The target is a bacterial GIY-YIG nuclease family protein.

Target sequence: MWYVYILENQVAHFYVGVTKDVLARLQQHNEGSVSSTKSRRPWKIRTYVGFDNELRARHFESYLKSGSGRAFQKRHF

Starting antibody Fv, with VH and VL each numbered sequentially: VH: QVQLVESGGGVVQPGRSLRLSCAASGFTFEDYFMHWIRQSPGKGLEWVAIILTDGDFTYYADSVKGRFTISRDNSKNTLYLQMNSLRAEDTAVYYCAKNNFYPEDLDITIDVWGQGTTVTVSS VL: DIQMTQSPSTLSTSVGDRVTITCRASQSISSYLAWYQQKPGKAPKLLIYKASSLQSGVPSRFSGSGSGTEFTLTISSLQPDDFATYYCQQDDDFFTFGQGTKLEIK

Computed backbone of the complex, before any changes:
């Protein structure tokens, strides 16, 4: 199972990623092991969606990072 | 109108290298996954590689892993395939292709193909 | 590795006939199947995606059905332009193509 996850910090910044283990990955973000997110810690899980296919999960991640995907997130998440 | 134009094919000896290019137009290239697929009389259609939108993730068929490298330059709307250690079984027409992007159904269908470029590996 | 087997390999038929081509997957692929048409010297053209969704610009005489391991492409009334080779392709676990079905004039 591949999870597309969305993190949120206390000032409403968002981070989108893909992982096989959402809780382990969240811990990595909050430990400062992920360079792109360490300066804006702490993070919490806002949403995650499971896929049985890696490429479809990666497709959804790419969509969520696009302009139309950001609009979708604001409307539905 | 979506167009994909492959180039760089030719005749080469086994063990040599060749670099294919694909010029893309008529769509926002950086928003789409891109593929190489090949077709030979002996093996028919065979998916070769995919590269995701920013180039950070690439995936290969087992038959080409370690020998072929897919890459893209989004500023030039160009897809590449570096083919090293070529073998006779790599002889094929090589197609550049784009993935569709239907966000409502998360489809990953290969929807538009170029006309192909021919690679012949023989001694 | 998901293998795709098409039948028949070659089909002789006439303009106006109803044509059915079958594709079988070695394991369930849900509805993650596409159909392509290829004419000699040309690139494949997408006809059907997700087993039954008609690609934009494809004539309505083409239809797809099936799920799991068995899929069909149907041409309701064959036109002269439809003589070609047809390929199925799964996209459930990366990408695998069938060996093709050549549709020939009788």
């Amino acid at each position: 199972m591949w999870y597309v996850y969305i993190l949120e910090n206390q000032v409403a910044h968002f981070y989108v990623g893909v992982t096989k283990d959402v809780l382990a990955r969240l811990q990595q973000h909050n430990e400062g092991s992920v360079s792109s997110t360490k300066s804006r810690r702490p993070w919490k899980i806002r949403t995650y969606v499971g896929f049985d296919n890696e490429l479809r999960a990666r497709h959804f991640e790419s969509y969520l990072k696009s302009g139309s995907g950001r609009a979708f997130q604001k409307r539905h998440f | 109108q979506v167009q994909l134009v492959e180039s760089g094919g030719g005749v080469v000896q086994p063990g040599r290298s060749l670099r294919l290019s694909c010029a893309a137009s008529g769509f926002t290239f950086e928003d789409y996954f891109m593929h190489w697929i090949r077709q030979s009389p002996g093996k028919g259609l065979e998916w070769v590689a995919i590269i995701l939108t920013d180039g950070d993730f690439t995936y290969y068929a087992d038959s080409v892993k370690g020998r072929f490298t897919i890459s893209r330059d989004n500023s030039k709307n160009t897809l590449y395939l570096q083919m090293n250690s070529l073998r006779a079984e790599d002889t094929a027409v090589y197609y550049c292709a784009k993935n569709n992007f239907y966000p409502e159904d998360l489809d990953i269908t290969i929807d538009v193909w170029g006309q192909g470029t021919t690679v012949t590996v023989s001694s | 590795d998901i293998q795709m087997t098409q039948s028949p390999s070659t089909l002789s038929t006439s303009v106006g006939d109803r044509v059915t081509i079958t594709c079988r997957a070695s394991q369930s692929i849900s509805s993650y199947l596409a159909w392509y048409q290829q004419k000699p010297g040309k690139a494949p053209k997408l006809l059907i995606y997700k087993a039954s969704s008609l690609q934009s610009g494809v004539p309505s005489r083409f239809s797809g059905s099936g799920s799991g391991t068995e899929f069909t492409l149907t041409i309701s009334s064959l036109q002269p332009d439809d003589f070609a080779t047809y390929y199925c392709q799964q996209d459930d676990d990366f990408f695998t193509f069938g060996q093709g079905t050549k549709l020939e004039i009788k």

All structures and binding outcomes here are computed, not measured.

## Mutant 1

Problem: What do VH I108D and VL F95S do to predicted affinity for the target?

Solution: They lower it, and the starting design remains the parent. VH Ile108, in CDR-H3, lies against target Leu55, Arg56 and His59, while VL Phe95, in CDR-L3, also touches Leu55. The mutant has no reliable pose. Small polar side chains probably cover this helical surface poorly, though neither swap is tested alone.

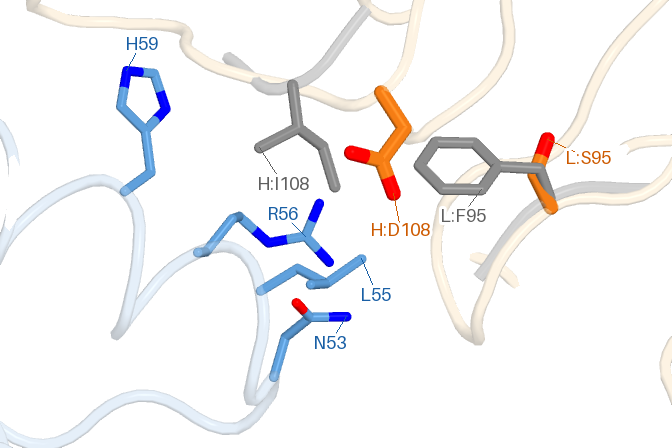
VH I108D and VL F95S laid onto the parent's pose, with old side chains gray, new ones orange, and target Asn53, Leu55, Arg56 and His59 blue. Only one of the repeated predictions is pictured each time, with dashes for its possible hydrogen bonds; some don't hold up in repeat predictions, and the text doesn't count them.

## Mutant 2

Problem: Would VH D107Y be expected to beat the parent at binding?

Solution: Yes, by a wide margin, and it becomes the parent. VH Asp107 makes a backbone hydrogen bond to target His59, whereas tyrosine has no lasting contact. Elsewhere, VH Tyr59 gains a hydrogen bond to target Arg58, and VH Asn99 now hydrogen-bonds to and rests against His59. The benefit seems indirect, perhaps because CDR-H3 settles differently without the aspartate.

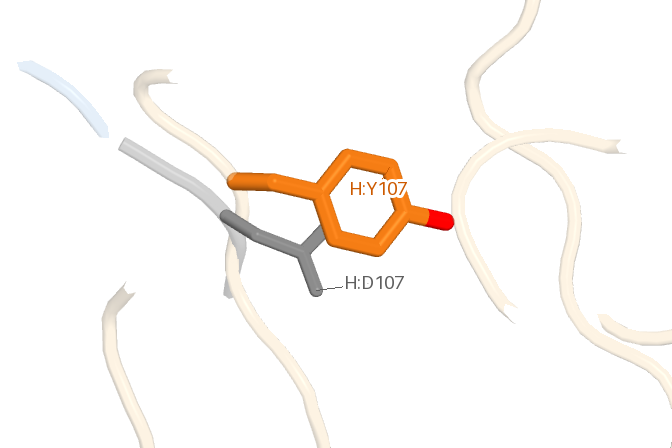
VH D107Y, with no target residue near enough to draw.

## Mutant 3

Problem: Is predicted binding weaker or stronger with VH F57D?

Solution: Much weaker. In CDR-H2, VH Phe57 lies against target Arg58. Aspartate forms a salt bridge there instead, and VL Asp92 loses a backbone hydrogen bond to target Arg56. A broad surface against the arginine appears to be worth more than an opposite charge.

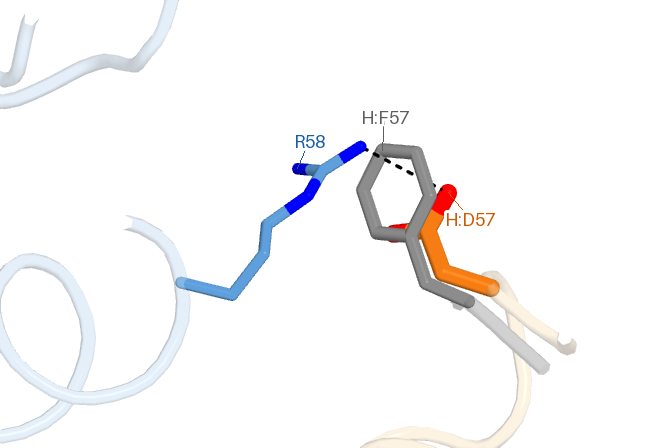
VH F57D beside target Arg58.

## Mutant 4

Problem: Does VH I108W impair modelled binding?

Solution: Yes, severely. Tryptophan keeps target His59 and reaches Phe60, but gives up isoleucine's contacts with Leu55 and Arg56. VH Phe101 also leaves target His59 and Phe60, and VH Tyr59 loses its hydrogen bond to Arg58. The large ring probably displaces its neighbours, so hydrophobicity alone is not enough.

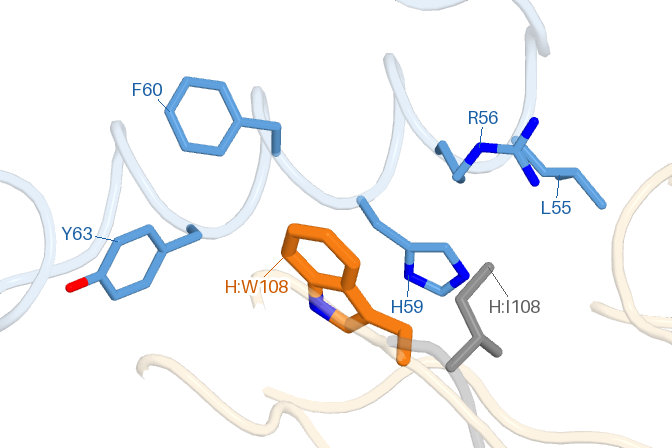
VH I108W with target Leu55, Arg56, His59, Phe60 and Tyr63.

## Mutant 5

Problem: True or false: the mutant with VH F101P, L106G and I108Y is predicted to bind about as well as the parent?

Solution: False; it fares far worse. In the parent, VH Phe101 covers target His59, Phe60 and Tyr63, VH Leu106 meets Phe51 and Phe60, and VH Ile108 sits on the helix. The mutant yields no trustworthy pose. It reshapes much of the nonpolar face of CDR-H3 at once, so no single swap can be blamed.

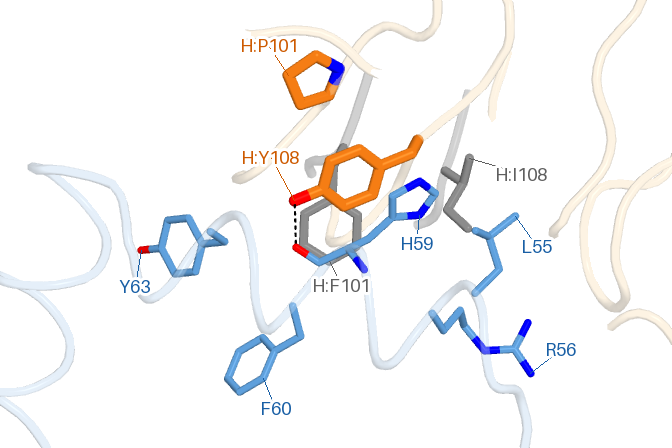
VH I108Y and F101P with target Leu55, Arg56, His59, Phe60 and Tyr63.

## Mutant 6

Problem: What does VH L106F do to predicted affinity?

Solution: It leaves it about the same, and the parent stays. Phenylalanine keeps leucine's contacts with target Phe51 and Phe60 and adds Arg56. This aromatic patch seems to accept either hydrophobic side chain, and the extra contact brings no clear gain.

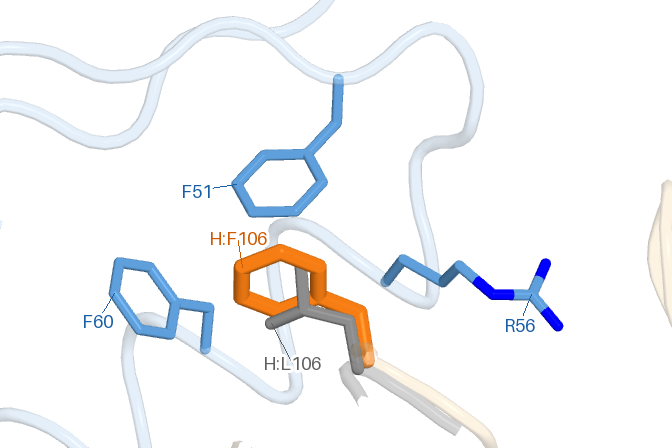
VH L106F with target Phe51, Arg56 and Phe60.

## Mutant 7

Problem: Would a mutant with VH F33S and VL F95N be expected to outdo the parent?

Solution: No, it would probably fall far short. VH Phe33, in CDR-H1, spans target Arg58, His59 and Ser62, and VL Phe95 touches Leu55. With both rings replaced by small polar groups, the model cannot place the antibody with confidence. Lost packing is a likely cause, though each ring's share is unknown.

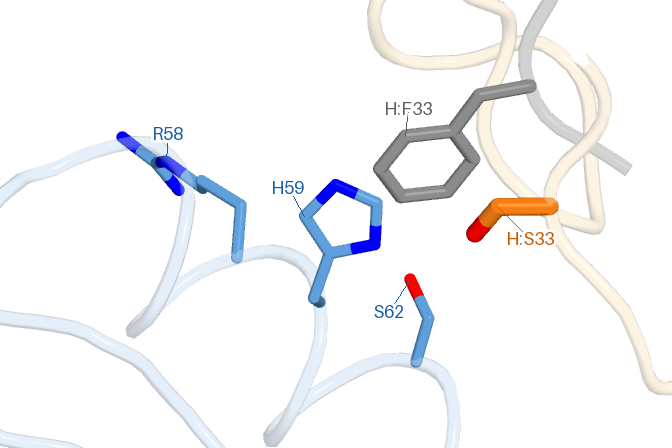
VH F33S with target Arg58, His59 and Ser62.

## Mutant 8

Problem: With VH P103K and I108L, is computed binding weaker or stronger?

Solution: Far weaker. VH Pro103 normally rests on target Tyr63, and VH Ile108 on Leu55, Arg56 and His59, but no dependable pose emerges for the mutant. Lysine may loosen a loop that proline stiffens, and leucine branches differently from isoleucine. Either could matter.

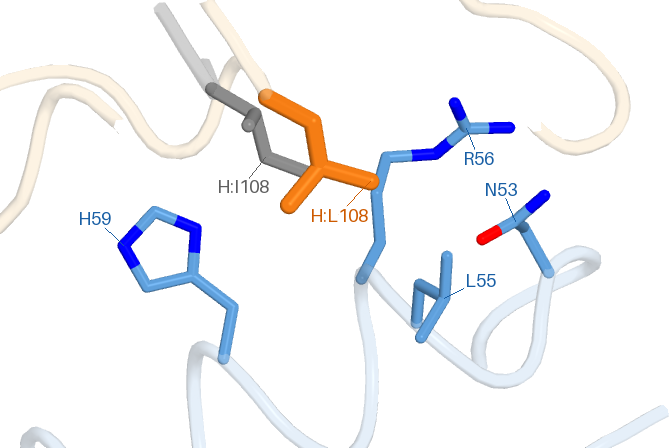
VH I108L with target Asn53, Leu55, Arg56 and His59.

## Mutant 9

Problem: Do VH F57I and VL D92N impair predicted binding?

Solution: Yes. VH Ile57 still touches target Arg58, though with a smaller, nonaromatic surface. In the parent, VL Asp92 makes backbone hydrogen bonds to target Asn53 and Arg56, plus a salt bridge to Arg56. Asparagine keeps only the Asn53 bond. The cost could come from either chain.

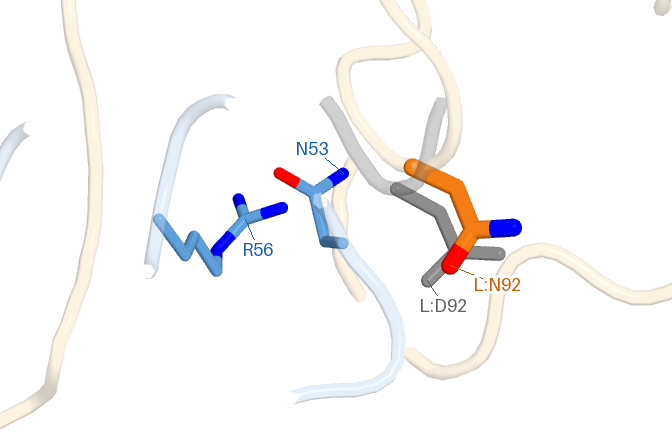
VL D92N with target Asn53 and Arg56.

## Mutant 10

Problem: True or false: VH N99D with VL D92Y leaves predicted binding about equal to the parent's?

Solution: False; the mutant does better and becomes the parent. VH Asp99 keeps asparagine's hydrogen bond and packing with target His59. VL Tyr92 retains the backbone bonds to target Asn53 and Arg56 but forms no salt bridge, so that charge pair appears dispensable. The contacts do not explain the gain.

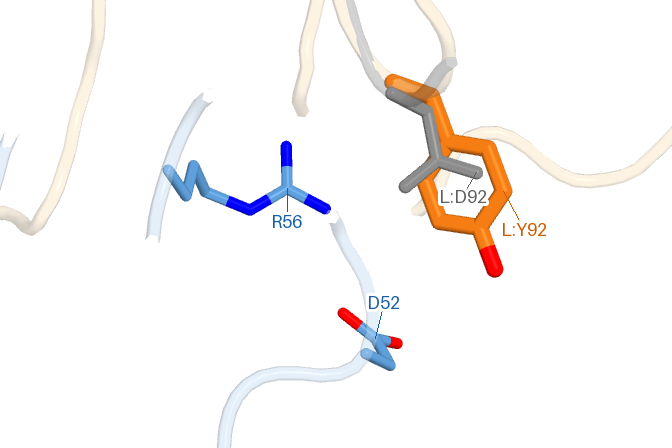
VL D92Y with target Asp52 and Arg56.

## Mutant 11

Problem: What do VH T53Q, D99Q and P103Y do to modelled affinity?

Solution: They lower it sharply. In the parent, VH Thr53 grazes target Ser62, VH Asp99 hydrogen-bonds to His59, and VH Pro103 meets Tyr63. The mutant has no convincing pose. Each replacement is larger, so crowding is plausible, but its source cannot be located.

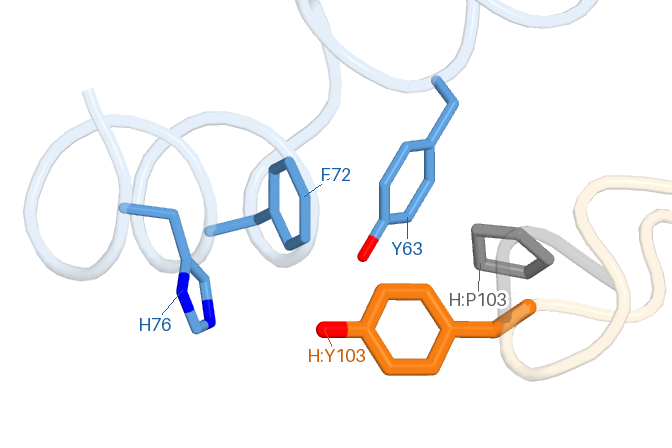
VH P103Y with target Tyr63, Phe72 and His76.

## Mutant 12

Problem: If built, would VH I108T be expected to bind better than the parent?

Solution: No, it would likely be far worse. Threonine holds on to target His59 but loses Leu55 and Arg56. VH Phe101 also comes off target His59, and VH Leu106 off Phe51. Threonine branches like isoleucine but is shorter and polar, which suggests that this site needs isoleucine's nonpolar reach as well as its shape.

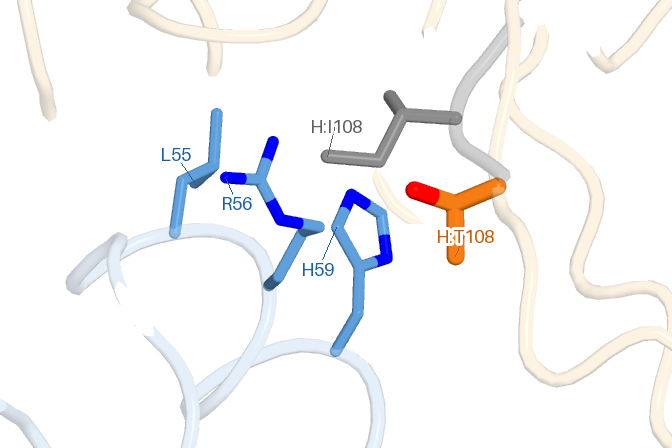
VH I108T with target Leu55, Arg56 and His59.

## Mutant 13

Problem: Weaker or stronger in the model: the mutant with VH P103L and VL Y92W?

Solution: Considerably weaker. VH Leu103 adds target Phe60 and Phe72 to proline's contact with Tyr63, but VH Phe101 loses Tyr63 and VH Leu106 loses Phe60. VL Trp92 keeps the backbone bond to target Asn53 and drops the one to Arg56. The leucine may gain contacts at its neighbours' expense, although the tryptophan could be equally responsible.

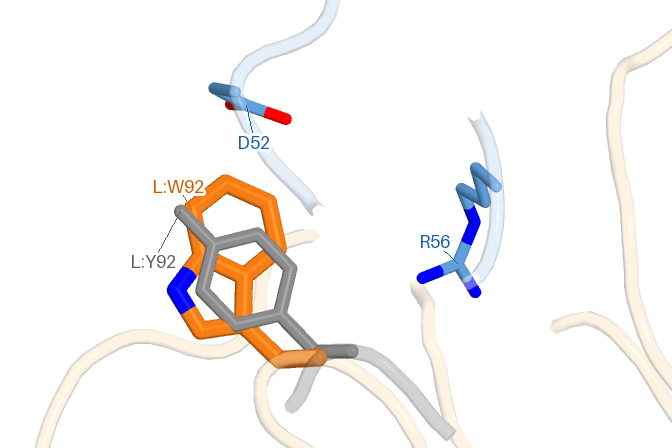
VL Y92W with target Asp52 and Arg56.

## Mutant 14

Problem: Do VH F57W and VL D91S harm predicted binding?

Solution: No, they improve it, and both are carried forward. VH Trp57 keeps target Arg58 and adds packing and a hydrogen bond with Glu54, contacts that VH Tyr59 gives up. VH Ile50 also leaves target Leu55. VL Ser91 preserves the backbone bond to target Arg56, and VL Tyr92 gains a hydrogen bond to Asp52. Tryptophan's broad ring and NH donor plausibly suit the Glu54 and Arg58 pair, but the serine may contribute too.

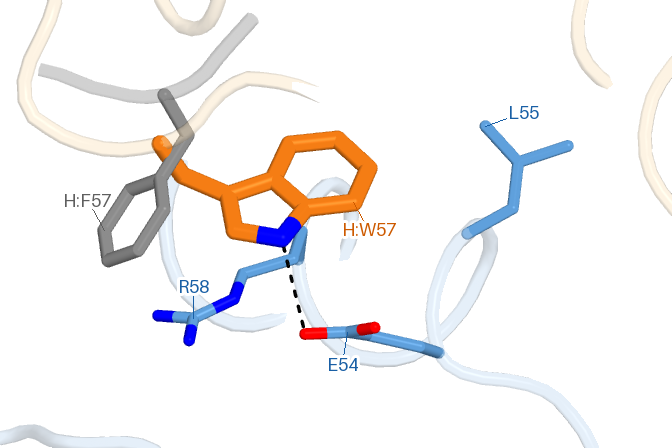
VH F57W with target Glu54, Leu55 and Arg58.

## Mutant 15

Problem: True or false: with VH L52M, D99N and Y107T, predicted binding roughly matches the parent's?

Solution: False; it is stronger, and this mutant becomes the parent. VH Leu52 only brushes target Arg58 and Glu61, whereas the longer, flexible methionine settles against Glu61 and Ser62. The restored VH Asn99 keeps the hydrogen bond to target His59 without the packing. VH Thr107, like tyrosine, makes no stable contact. VH Thr53 gains a hydrogen bond to target Ser62, and VH Leu106 gains packing and a backbone bond with Arg56. A closer fit along the helix may explain the gain, which belongs to the swaps as a set.

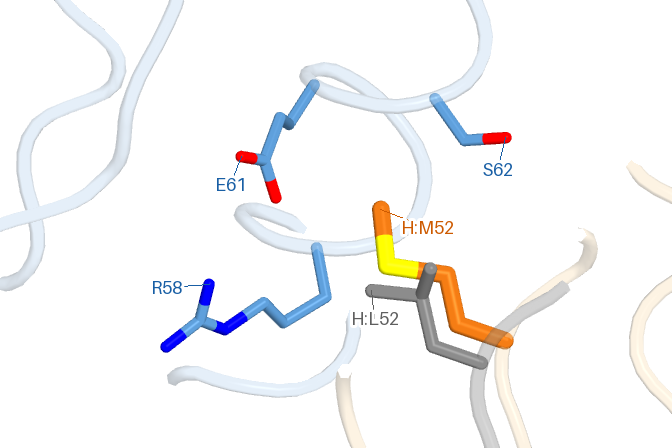
VH L52M with target Arg58, Glu61 and Ser62.

## Mutant 16

Problem: What do VH W57I, VH L106F and VL S91D do to computed affinity?

Solution: They lower it. VH Ile57 keeps target Arg58 but loses tryptophan's contacts with Glu54 and Leu55, which VH Tyr59 and Ile50 take up again. VH Met52 and Thr53 lose their hold around target Glu61 and Ser62. VH Phe106 adds target Phe60, and VL Asp91 adds a salt bridge to Arg56. Since L106F was neutral in an earlier parent, the other swaps are likelier causes.

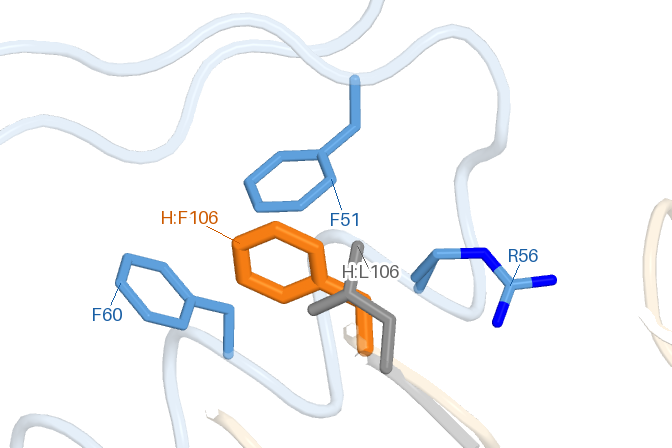
VH L106F with target Phe51, Arg56 and Phe60.

## Mutant 17

Problem: Would VH F33Q with I108Q be expected to surpass the parent?

Solution: No, it would probably trail far behind. Both glutamines touch only target His59, so VH position 33 loses Arg58 and Ser62, and VH position 108 loses Leu55 and Arg56. VH Met52 also leaves target Glu61, and VH Leu106 leaves Arg56. Flexible polar side chains seem to be poor substitutes for this pair of hydrophobic ones.

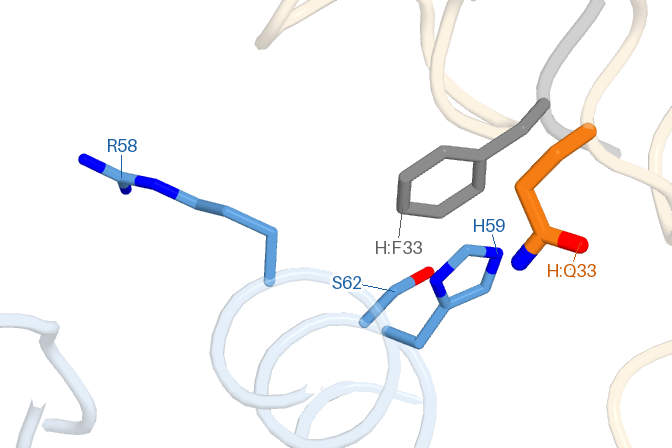
VH F33Q with target Arg58, His59 and Ser62.

## What the predictions favor

The best design is mutant 15, which has a confidently modelled interface and is predicted to bind far better than the start. Its net swaps are VH L52M, F57W and D107T, and VL D91S and D92Y.

Final sequences: VH: QVQLVESGGGVVQPGRSLRLSCAASGFTFEDYFMHWIRQSPGKGLEWVAIIMTDGDWTYYADSVKGRFTISRDNSKNTLYLQMNSLRAEDTAVYYCAKNNFYPEDLTITIDVWGQGTTVTVSS VL: DIQMTQSPSTLSTSVGDRVTITCRASQSISSYLAWYQQKPGKAPKLLIYKASSLQSGVPSRFSGSGSGTEFTLTISSLQPDDFATYYCQQSYDFFTFGQGTKLEIK

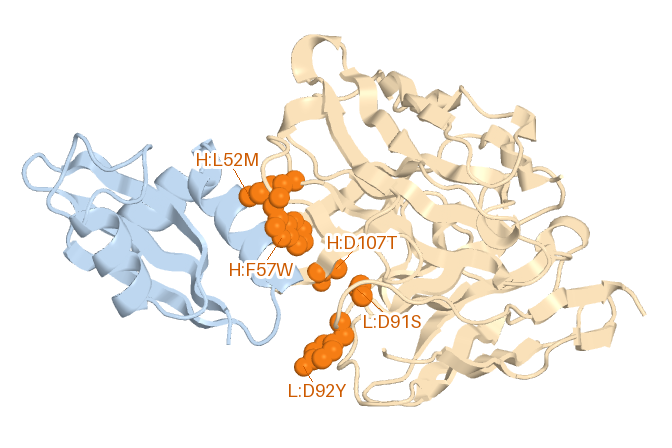
The final complex, with the target pale blue, the binder pale orange, and side chains that differ from the start as orange spheres.

The predictions favor hydrophobic cover for the target helix from Glu54 to Tyr63. VH Ile108 fits against Leu55, Arg56 and His59, and every mutant replacing it does worse. The best design also keeps rings at VH 33 and 101 around His59, VH Pro103 on Tyr63, and VL Phe94 and Phe95 on Leu55, though none is tested alone. VH 106 accepts leucine or phenylalanine against target Phe51.

Around this core, the favored designs have an aromatic at VH 57, with tryptophan spanning target Glu54 and Arg58, and VH Met52 and Thr53 near Glu61 and Ser62. Asparagine or aspartate at VH 99 hydrogen-bonds to target His59. VL Ser91 and Tyr92 supply backbone bonds to target Arg56, with Tyr92 also bonding to Asp52 and Asn53.

The predictions argue against aspartate at VH 107, bulky or polar side chains at VH 108, and trading the ring at VH 57 for a salt bridge. Although the target presents arginines here, the modelled interface favors well-fitted packing and hydrogen bonds over added negative charge.